Nanobody substitutions against a Microbacterium DUF3168 domain-containing protein

Target sequence: MFSDIAGVRAALKERLAPDLPVRWSIEENLKQPPTEYRAPLITFEFTRFEAAPDGQELGAGQVGAAVDLVLGSPMTADEKGEDDVDQLALTLVQVLDRQSDMYWSTAEKQRLESGQWVWRIHTIVLTESKE

Starting nanobody, numbered sequentially along the chain: EVQLQASGGGLVQAGGSLRLSCAASGSVIGFKEVAWYRQSPGKERELVAKSDKRGITYADSVKGRFTISNDAAKNTVDLQMNSLKPEDTAVYYCNALVFVFGPETMRNEDVWGQGTQVTVSS

Predicted complex (target, then binder):
């Protein structure tokens, strides 16, 4: 039983948007992070379906959609700019913790070959089949 | 590395009270889910109290007598045990899903504490 993946991306955008700083945007239809960041941006990368994300019991007809949140910014690796992205990553995992149908397991900082860095948050969104 | 330490056990007379505390060390930002379990000799470990994002659950045998609470400032989880009975005698263990923060990673980690003995005499 599969979920509507477009709906998963839309739900993530809806739930995260209220806590974004004004400079940040979400490109929910860009299915992988860009190779170069021209503005602060969050993208969603679907990776797999799961039956029992992080030991959470799922109800009948539910499956977890594993989606990575990738946070990137067109900053040089200076201390203040890096702290701002780090703070947003922490804020977003706390937002996910407040959602009854969303979970996160790990997040890690990755440095791109270009010298830019991103946070990758491994998120799972519970999906339900229609009726 | 994250460690949990349970404390507050001891010997108490029936009808008395004890407060157990579970403290976290290391790079822990906070407790996300917490539980207290107990194990009597010859029995399996049983859930006593659990607090998660869905709420608080108590075993029927302790409901109304025990209260679980979380002190985020101290990074502790407490179990207040009132109106203790001899059948509450057990080793009590805390278990938590903790939020661990490092310089380049964040994760949720399931951690167990060492047990603390509670003995209730009649």

All structures and binding outcomes here are computed predictions, and none has been checked by experiment.

1. True or false: K32A in CDR1, K53G in CDR2 and N108S in CDR3 together make the nanobody a weaker binder. Result: True, predicted binding is far weaker. Originally, binder K32 forms a salt bridge with target D97, and binder K53 hydrogen-bonds to the backbone of target Q99 and M102 while resting against Y103. Binder N108 lies against target W104 and hydrogen-bonds to the backbone there and at S105. The variant cannot be placed reliably, perhaps because shorter residues cannot reach these partners. The starting design remains the current lead.

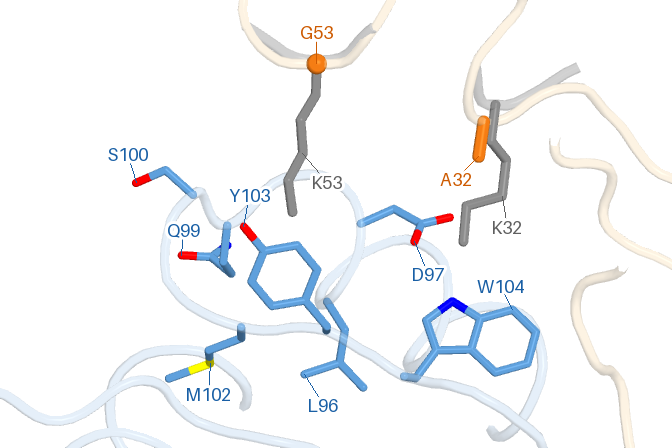
K32A and K53G on the earlier pose near target D97, Q99 and M102, with old side chains gray, new ones orange and target residues blue. Each close-up shows one of several predicted models, with close polar atoms joined by dashes; the text goes by what most predictions agree on, which may be fewer bonds.

2. Could K32M with K53W boost the binder's affinity for the target? Result: No, predicted binding falls sharply. No dependable pose emerges. Both replacements offer hydrophobic bulk without positive charge, and methionine cannot form the salt bridge to target D97. This suggests that at least one lysine matters for its charged tip.

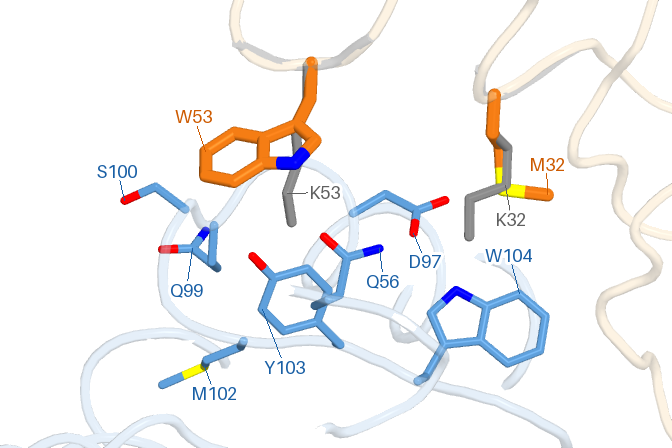
K32M and K53W overlaid on the earlier pose, near target D97, Q99 and Y103.

3. Do the CDR3 substitutions M106L and N108Q weaken or strengthen the binder's grip? Result: They are predicted to weaken it. Binder M106 sits in a hydrophobic patch formed by target helix residues A89, L90 and V93 and strand residues W104, A107 and W119. Leucine adds a branch there, while glutamine moves the amide at binder position 108 farther out. Either could disturb the fit, but the pose is too uncertain to tell.

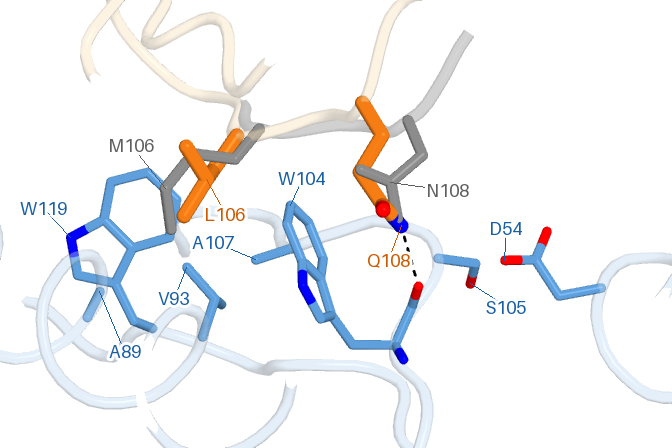
M106L and N108Q with target V93, W104, S105 and W119.

4. True or false: E104T in CDR3 makes the nanobody a weaker binder. Result: False; predicted binding barely shifts. Threonine gives up glutamate's packing against target K109 but keeps the backbone-to-backbone hydrogen bond with it. The main chain therefore seems more important here than the acidic side chain. The substitution is not kept.

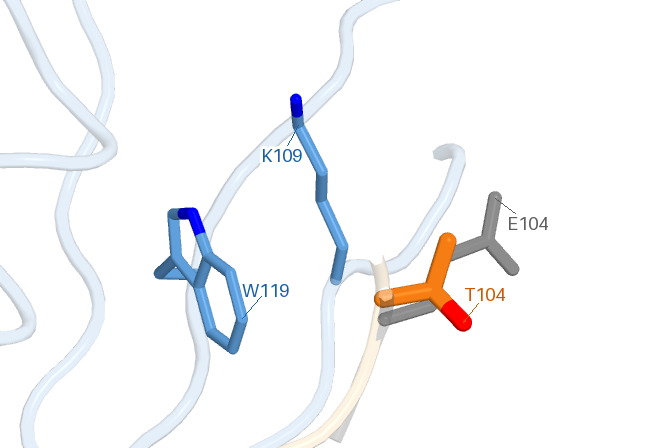
E104T beside target K109 and W119.

5. Could F99H with E104L, both in CDR3, boost affinity? Result: No, binding is expected to drop steeply. Binder F99 normally covers target L90, V93 and W104, and the variant has no reliable placement. The more polar histidine may suit that greasy surface poorly, although the leucine could also contribute.

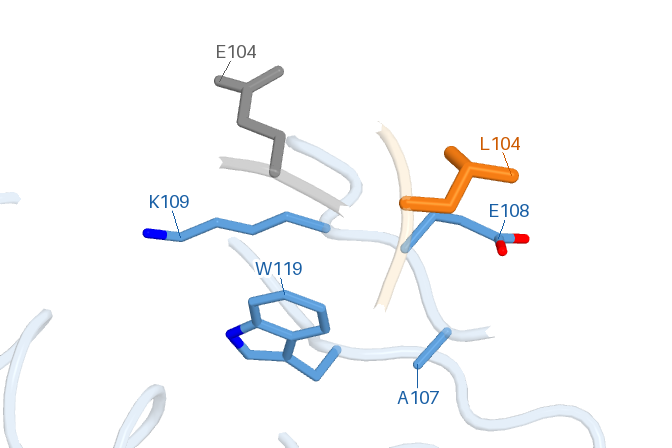
E104L on the earlier pose, near target E108, K109 and W119.

6. Does M106L alone weaken or strengthen the grip? Result: It weakens the predicted grip. The binder again lacks a trustworthy pose, so N108Q is not needed for a loss like that in trial 3. With the rest of the starting sequence in place, flexible methionine may fit between the target's helix and strands more easily than branched leucine.

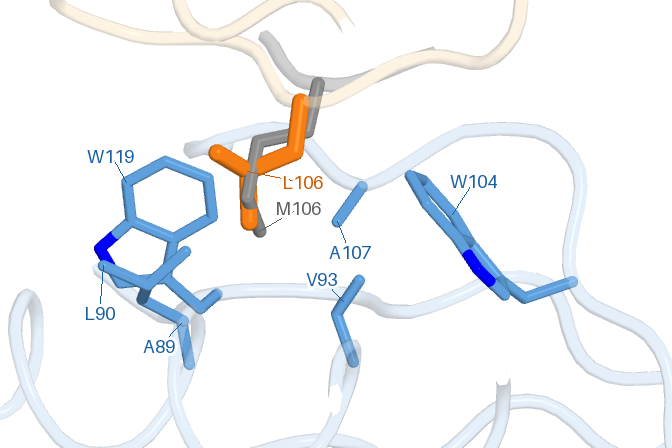
M106L among target A89, L90, V93, W104, A107 and W119.

7. True or false: combining K53E, E104K and M106Y weakens binding. Result: True, modelled binding is much weaker. With no credible pose, several explanations remain open. Glutamate cannot donate the hydrogen bonds that binder K53 makes to the target backbone, the new lysine may repel target K109, and tyrosine may crowd the hydrophobic patch.

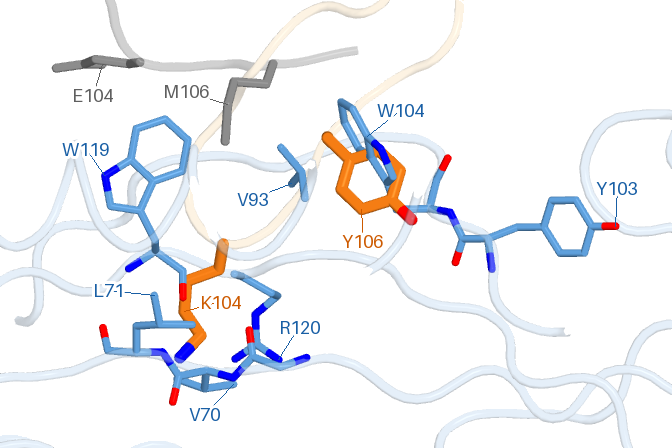
M106Y and E104K superimposed on the earlier pose, with target V93, W104 and W119.

8. Could P103I with E104N in CDR3 boost affinity? Result: No, predicted binding is greatly reduced. Binder P103 only grazes target K109 and W119, yet the variant cannot be positioned with confidence. Proline restricts the backbone and may hold this loop in shape, though its effect cannot be separated from that of E104N.

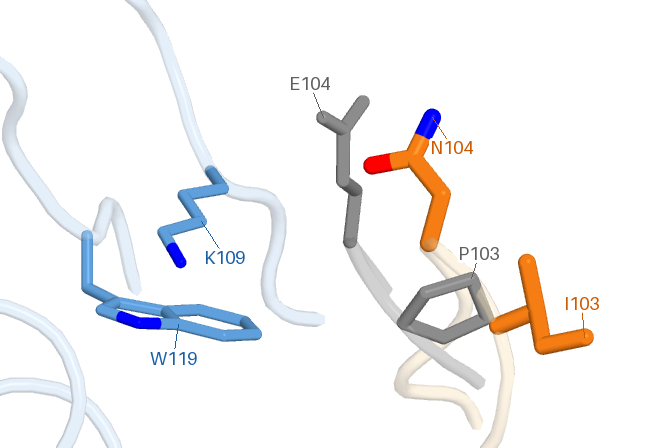
P103I and E104N on the earlier pose, beside target K109 and W119.

9. Do R54H in CDR2 and V100I in CDR3 weaken or strengthen the grip? Result: Neither, the predicted grip is essentially unchanged. Where arginine only brushes target Y103, histidine hydrogen-bonds to it and meets target S100. Binder position 100 makes no lasting contact with either side chain. Meanwhile, binder F99 loses its packing with target V93, as does binder E104 with target K109, possibly cancelling the gains. The starting design is still the current lead.

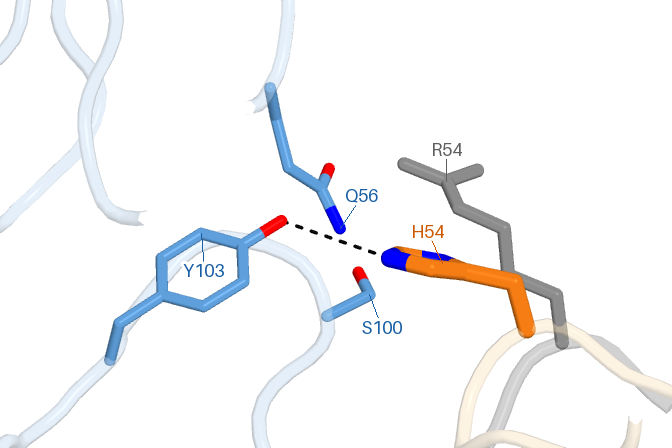
R54H with target Q56, S100 and Y103.

10. True or false: F99Y, E104T and M106L together make the nanobody a weaker binder. Result: False, it becomes a stronger binder in the prediction, and all three enter the current lead. Binder Y99 retains phenylalanine's contacts, reaches target Q94 and D97, and hydrogen-bonds to the latter. Binder T104 and L106 keep their backbone bonds to target K109 and A107, with less packing. Elsewhere, binder I29, K53 and F101 gain contact with target L90, D97 and D86 respectively, while binder N108 loses its hydrogen bonds. Since E104T alone is neutral and M106L alone is harmful, tyrosine's added hydroxyl is a plausible cause, but F99Y is not tested separately.

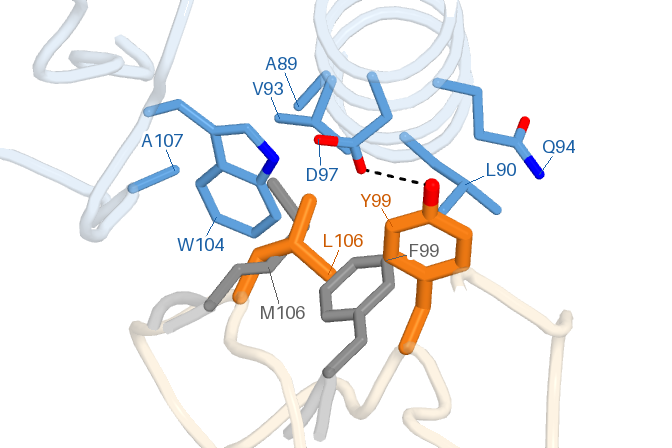
F99Y and M106L with target L90, V93, Q94, D97 and W104.

11. Could E33T in CDR1 with N108V in CDR3 boost affinity? Result: Yes, predicted binding improves, and both join the current lead. Binder position 33 has no persistent target contact before or after. Valine rests against target W104 as asparagine does, and binder F101 loses contact with target L90. These contacts do not explain the gain. A nonpolar neighbor may suit the tryptophan, or removing a negative charge may help near an acidic surface.

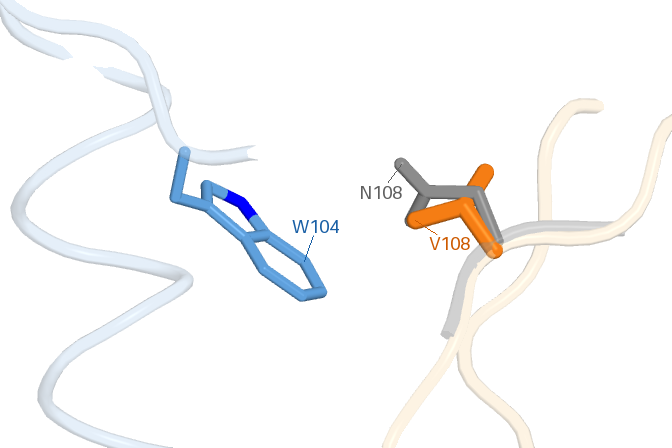
N108V beside target W104.

12. Does Y99L weaken or strengthen the grip? Result: It greatly weakens the predicted grip. Leucine still touches target L90, V93 and W104 but loses Q94 and the hydrogen bond to D97. Binder K53 also loses contact with target D97, although binder L106 picks up target W104. Hydrophobic contact alone apparently cannot replace tyrosine's ring and hydroxyl, so Y99 stays.

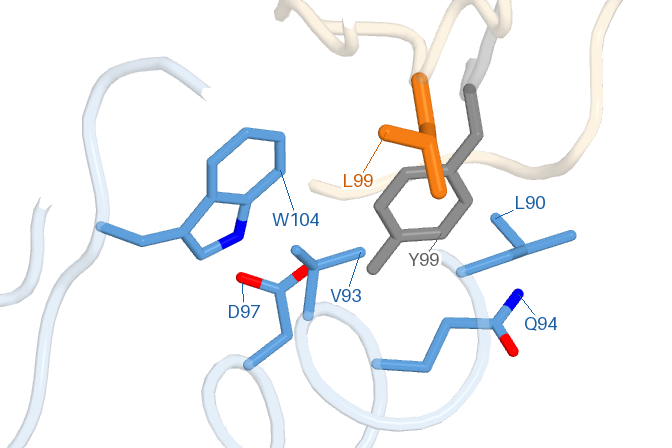
Y99L with target L90, V93, Q94, D97 and W104.

13. True or false: I29A in CDR1 weakens binding. Result: False, computed binding is stronger, and the variant becomes the current lead. Alanine still touches target L90. Binder F101 regains its own contact with that leucine, while binder K53 loses its hydrogen bond to target M102. The smaller side chain may leave room for CDR3 to settle against the helix.

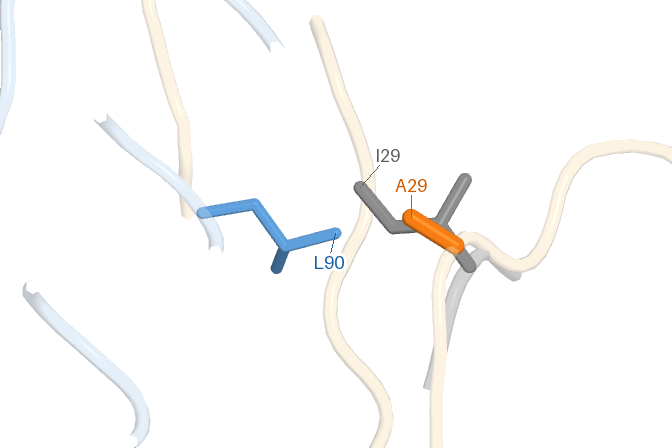
I29A beside target L90.

14. Could L106W boost affinity? Result: No, predicted binding drops sharply. Tryptophan keeps leucine's contacts and adds packing with target A89, W104 and A107, and binder K53 gains contacts too. However, binder Y99 loses target L90 and V93, and binder K32 loses packing with target D97. The large ring may fill the patch at its neighbors' expense, so leucine stays.

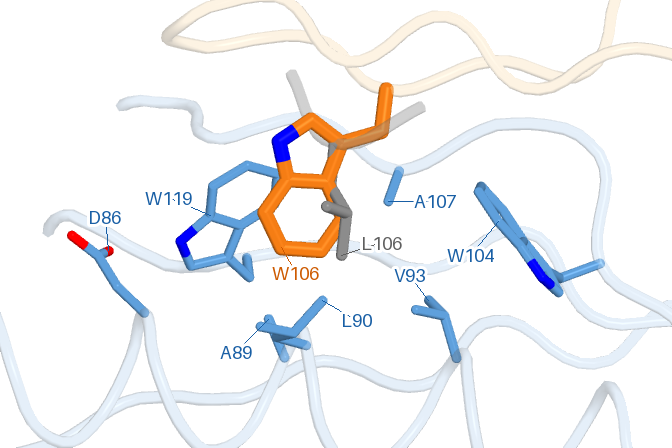
L106W among target A89, L90, V93, W104 and W119.

15. Do Y99Q and T105H in CDR3 weaken or strengthen the grip? Result: They are predicted to weaken it severely, leaving no reliable pose. Binder T105 only skims target A107, E108 and W119, whereas binder Y99 is closely engaged. Glutamine can form hydrogen bonds but lacks an aromatic face, which makes it the likelier cause without ruling out T105H.

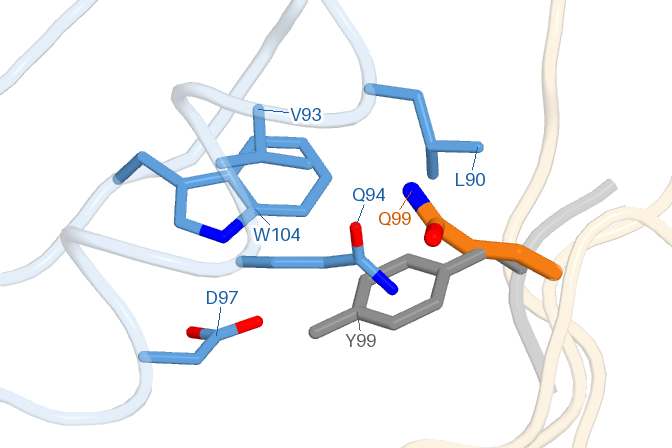
Y99Q overlaid on the earlier pose, near target V93, D97 and W104.

16. True or false: Y99H alone makes the nanobody a weaker binder. Result: True, predicted binding is far weaker, and the placement becomes uncertain. Histidine is aromatic and can form hydrogen bonds, but it is probably too short and polar to cover target L90, V93 and W104 while also reaching D97.

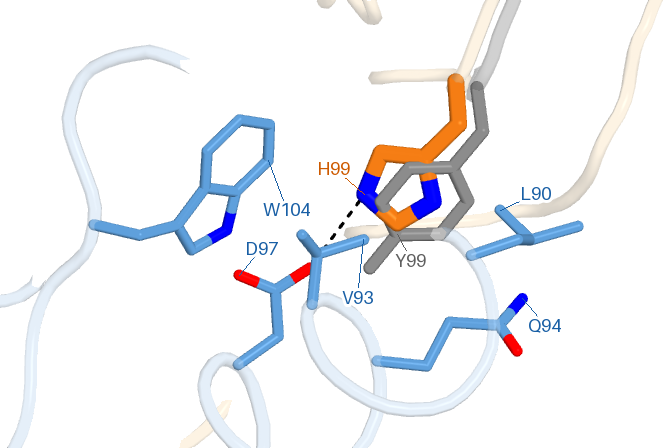
Y99H with target L90, V93, Q94, D97 and W104.

17. Could F101H in CDR3 boost affinity? Result: No, modelled binding falls steeply, and the current lead stands. Binder F101 lies against target D86, L90 and W119, and the variant yields no dependable pose. Although histidine might pair with the aspartate, the leucine and tryptophan seem to call for a nonpolar ring.

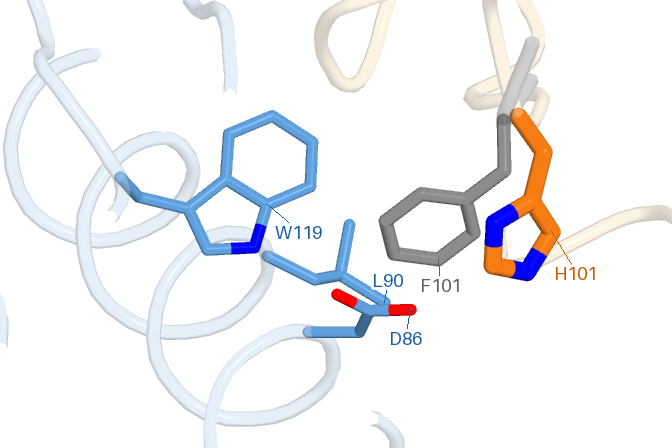
F101H on the earlier pose, near target D86, L90 and W119.

The best design overall comes from trial 13 and carries I29A, E33T, F99Y, E104T, M106L and N108V. Its predicted binding is far better than that of the starting nanobody, with moderate confidence in the modelled interface.

Final sequence: EVQLQASGGGLVQAGGSLRLSCAASGSVAGFKTVAWYRQSPGKERELVAKSDKRGITYADSVKGRFTISNDAAKNTVDLQMNSLKPEDTAVYYCNALVYVFGPTTLRVEDVWGQGTQVTVSS

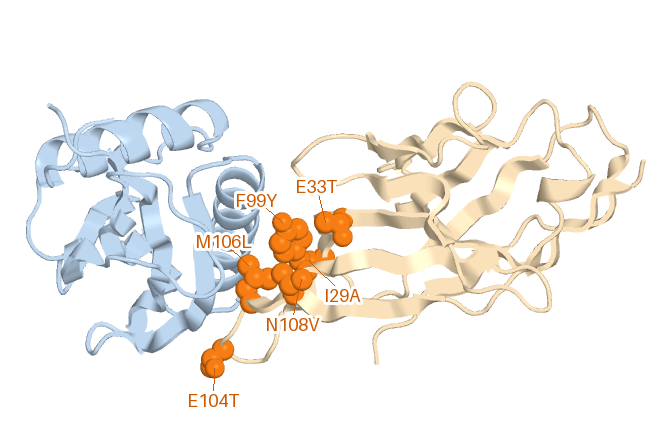
The final complex, with the target pale blue, the binder pale orange and side chains that differ from the start as orange spheres.

Against this target, the predictions favor a CDR3 that covers the hydrophobic surface of target L90, V93, W104 and W119 while engaging D97 at its edge. Tyrosine at binder position 99 does both. Phenylalanine suits binder position 101, and position 106 favors a medium-sized nonpolar side chain: methionine in the starting setting, with leucine working alongside Y99 and T104. Binder positions 104 and 106 also hydrogen-bond through their backbones to the target strand at K109 and A107.

Around this core, the predictions favor keeping binder K32 for its salt bridge to target D97 and binder K53 for its bond to the backbone of target Q99, although neither is changed alone. They also favor a small residue at binder position 29, and valine at 108 together with threonine at 33. The binder changes to avoid are leucine or histidine at 99, histidine at 101 and tryptophan at 106, despite its extra contacts. Combinations that remove the two lysines or P103, or that introduce glutamine at 99 or tyrosine at 106, are also predicted to bind much less well.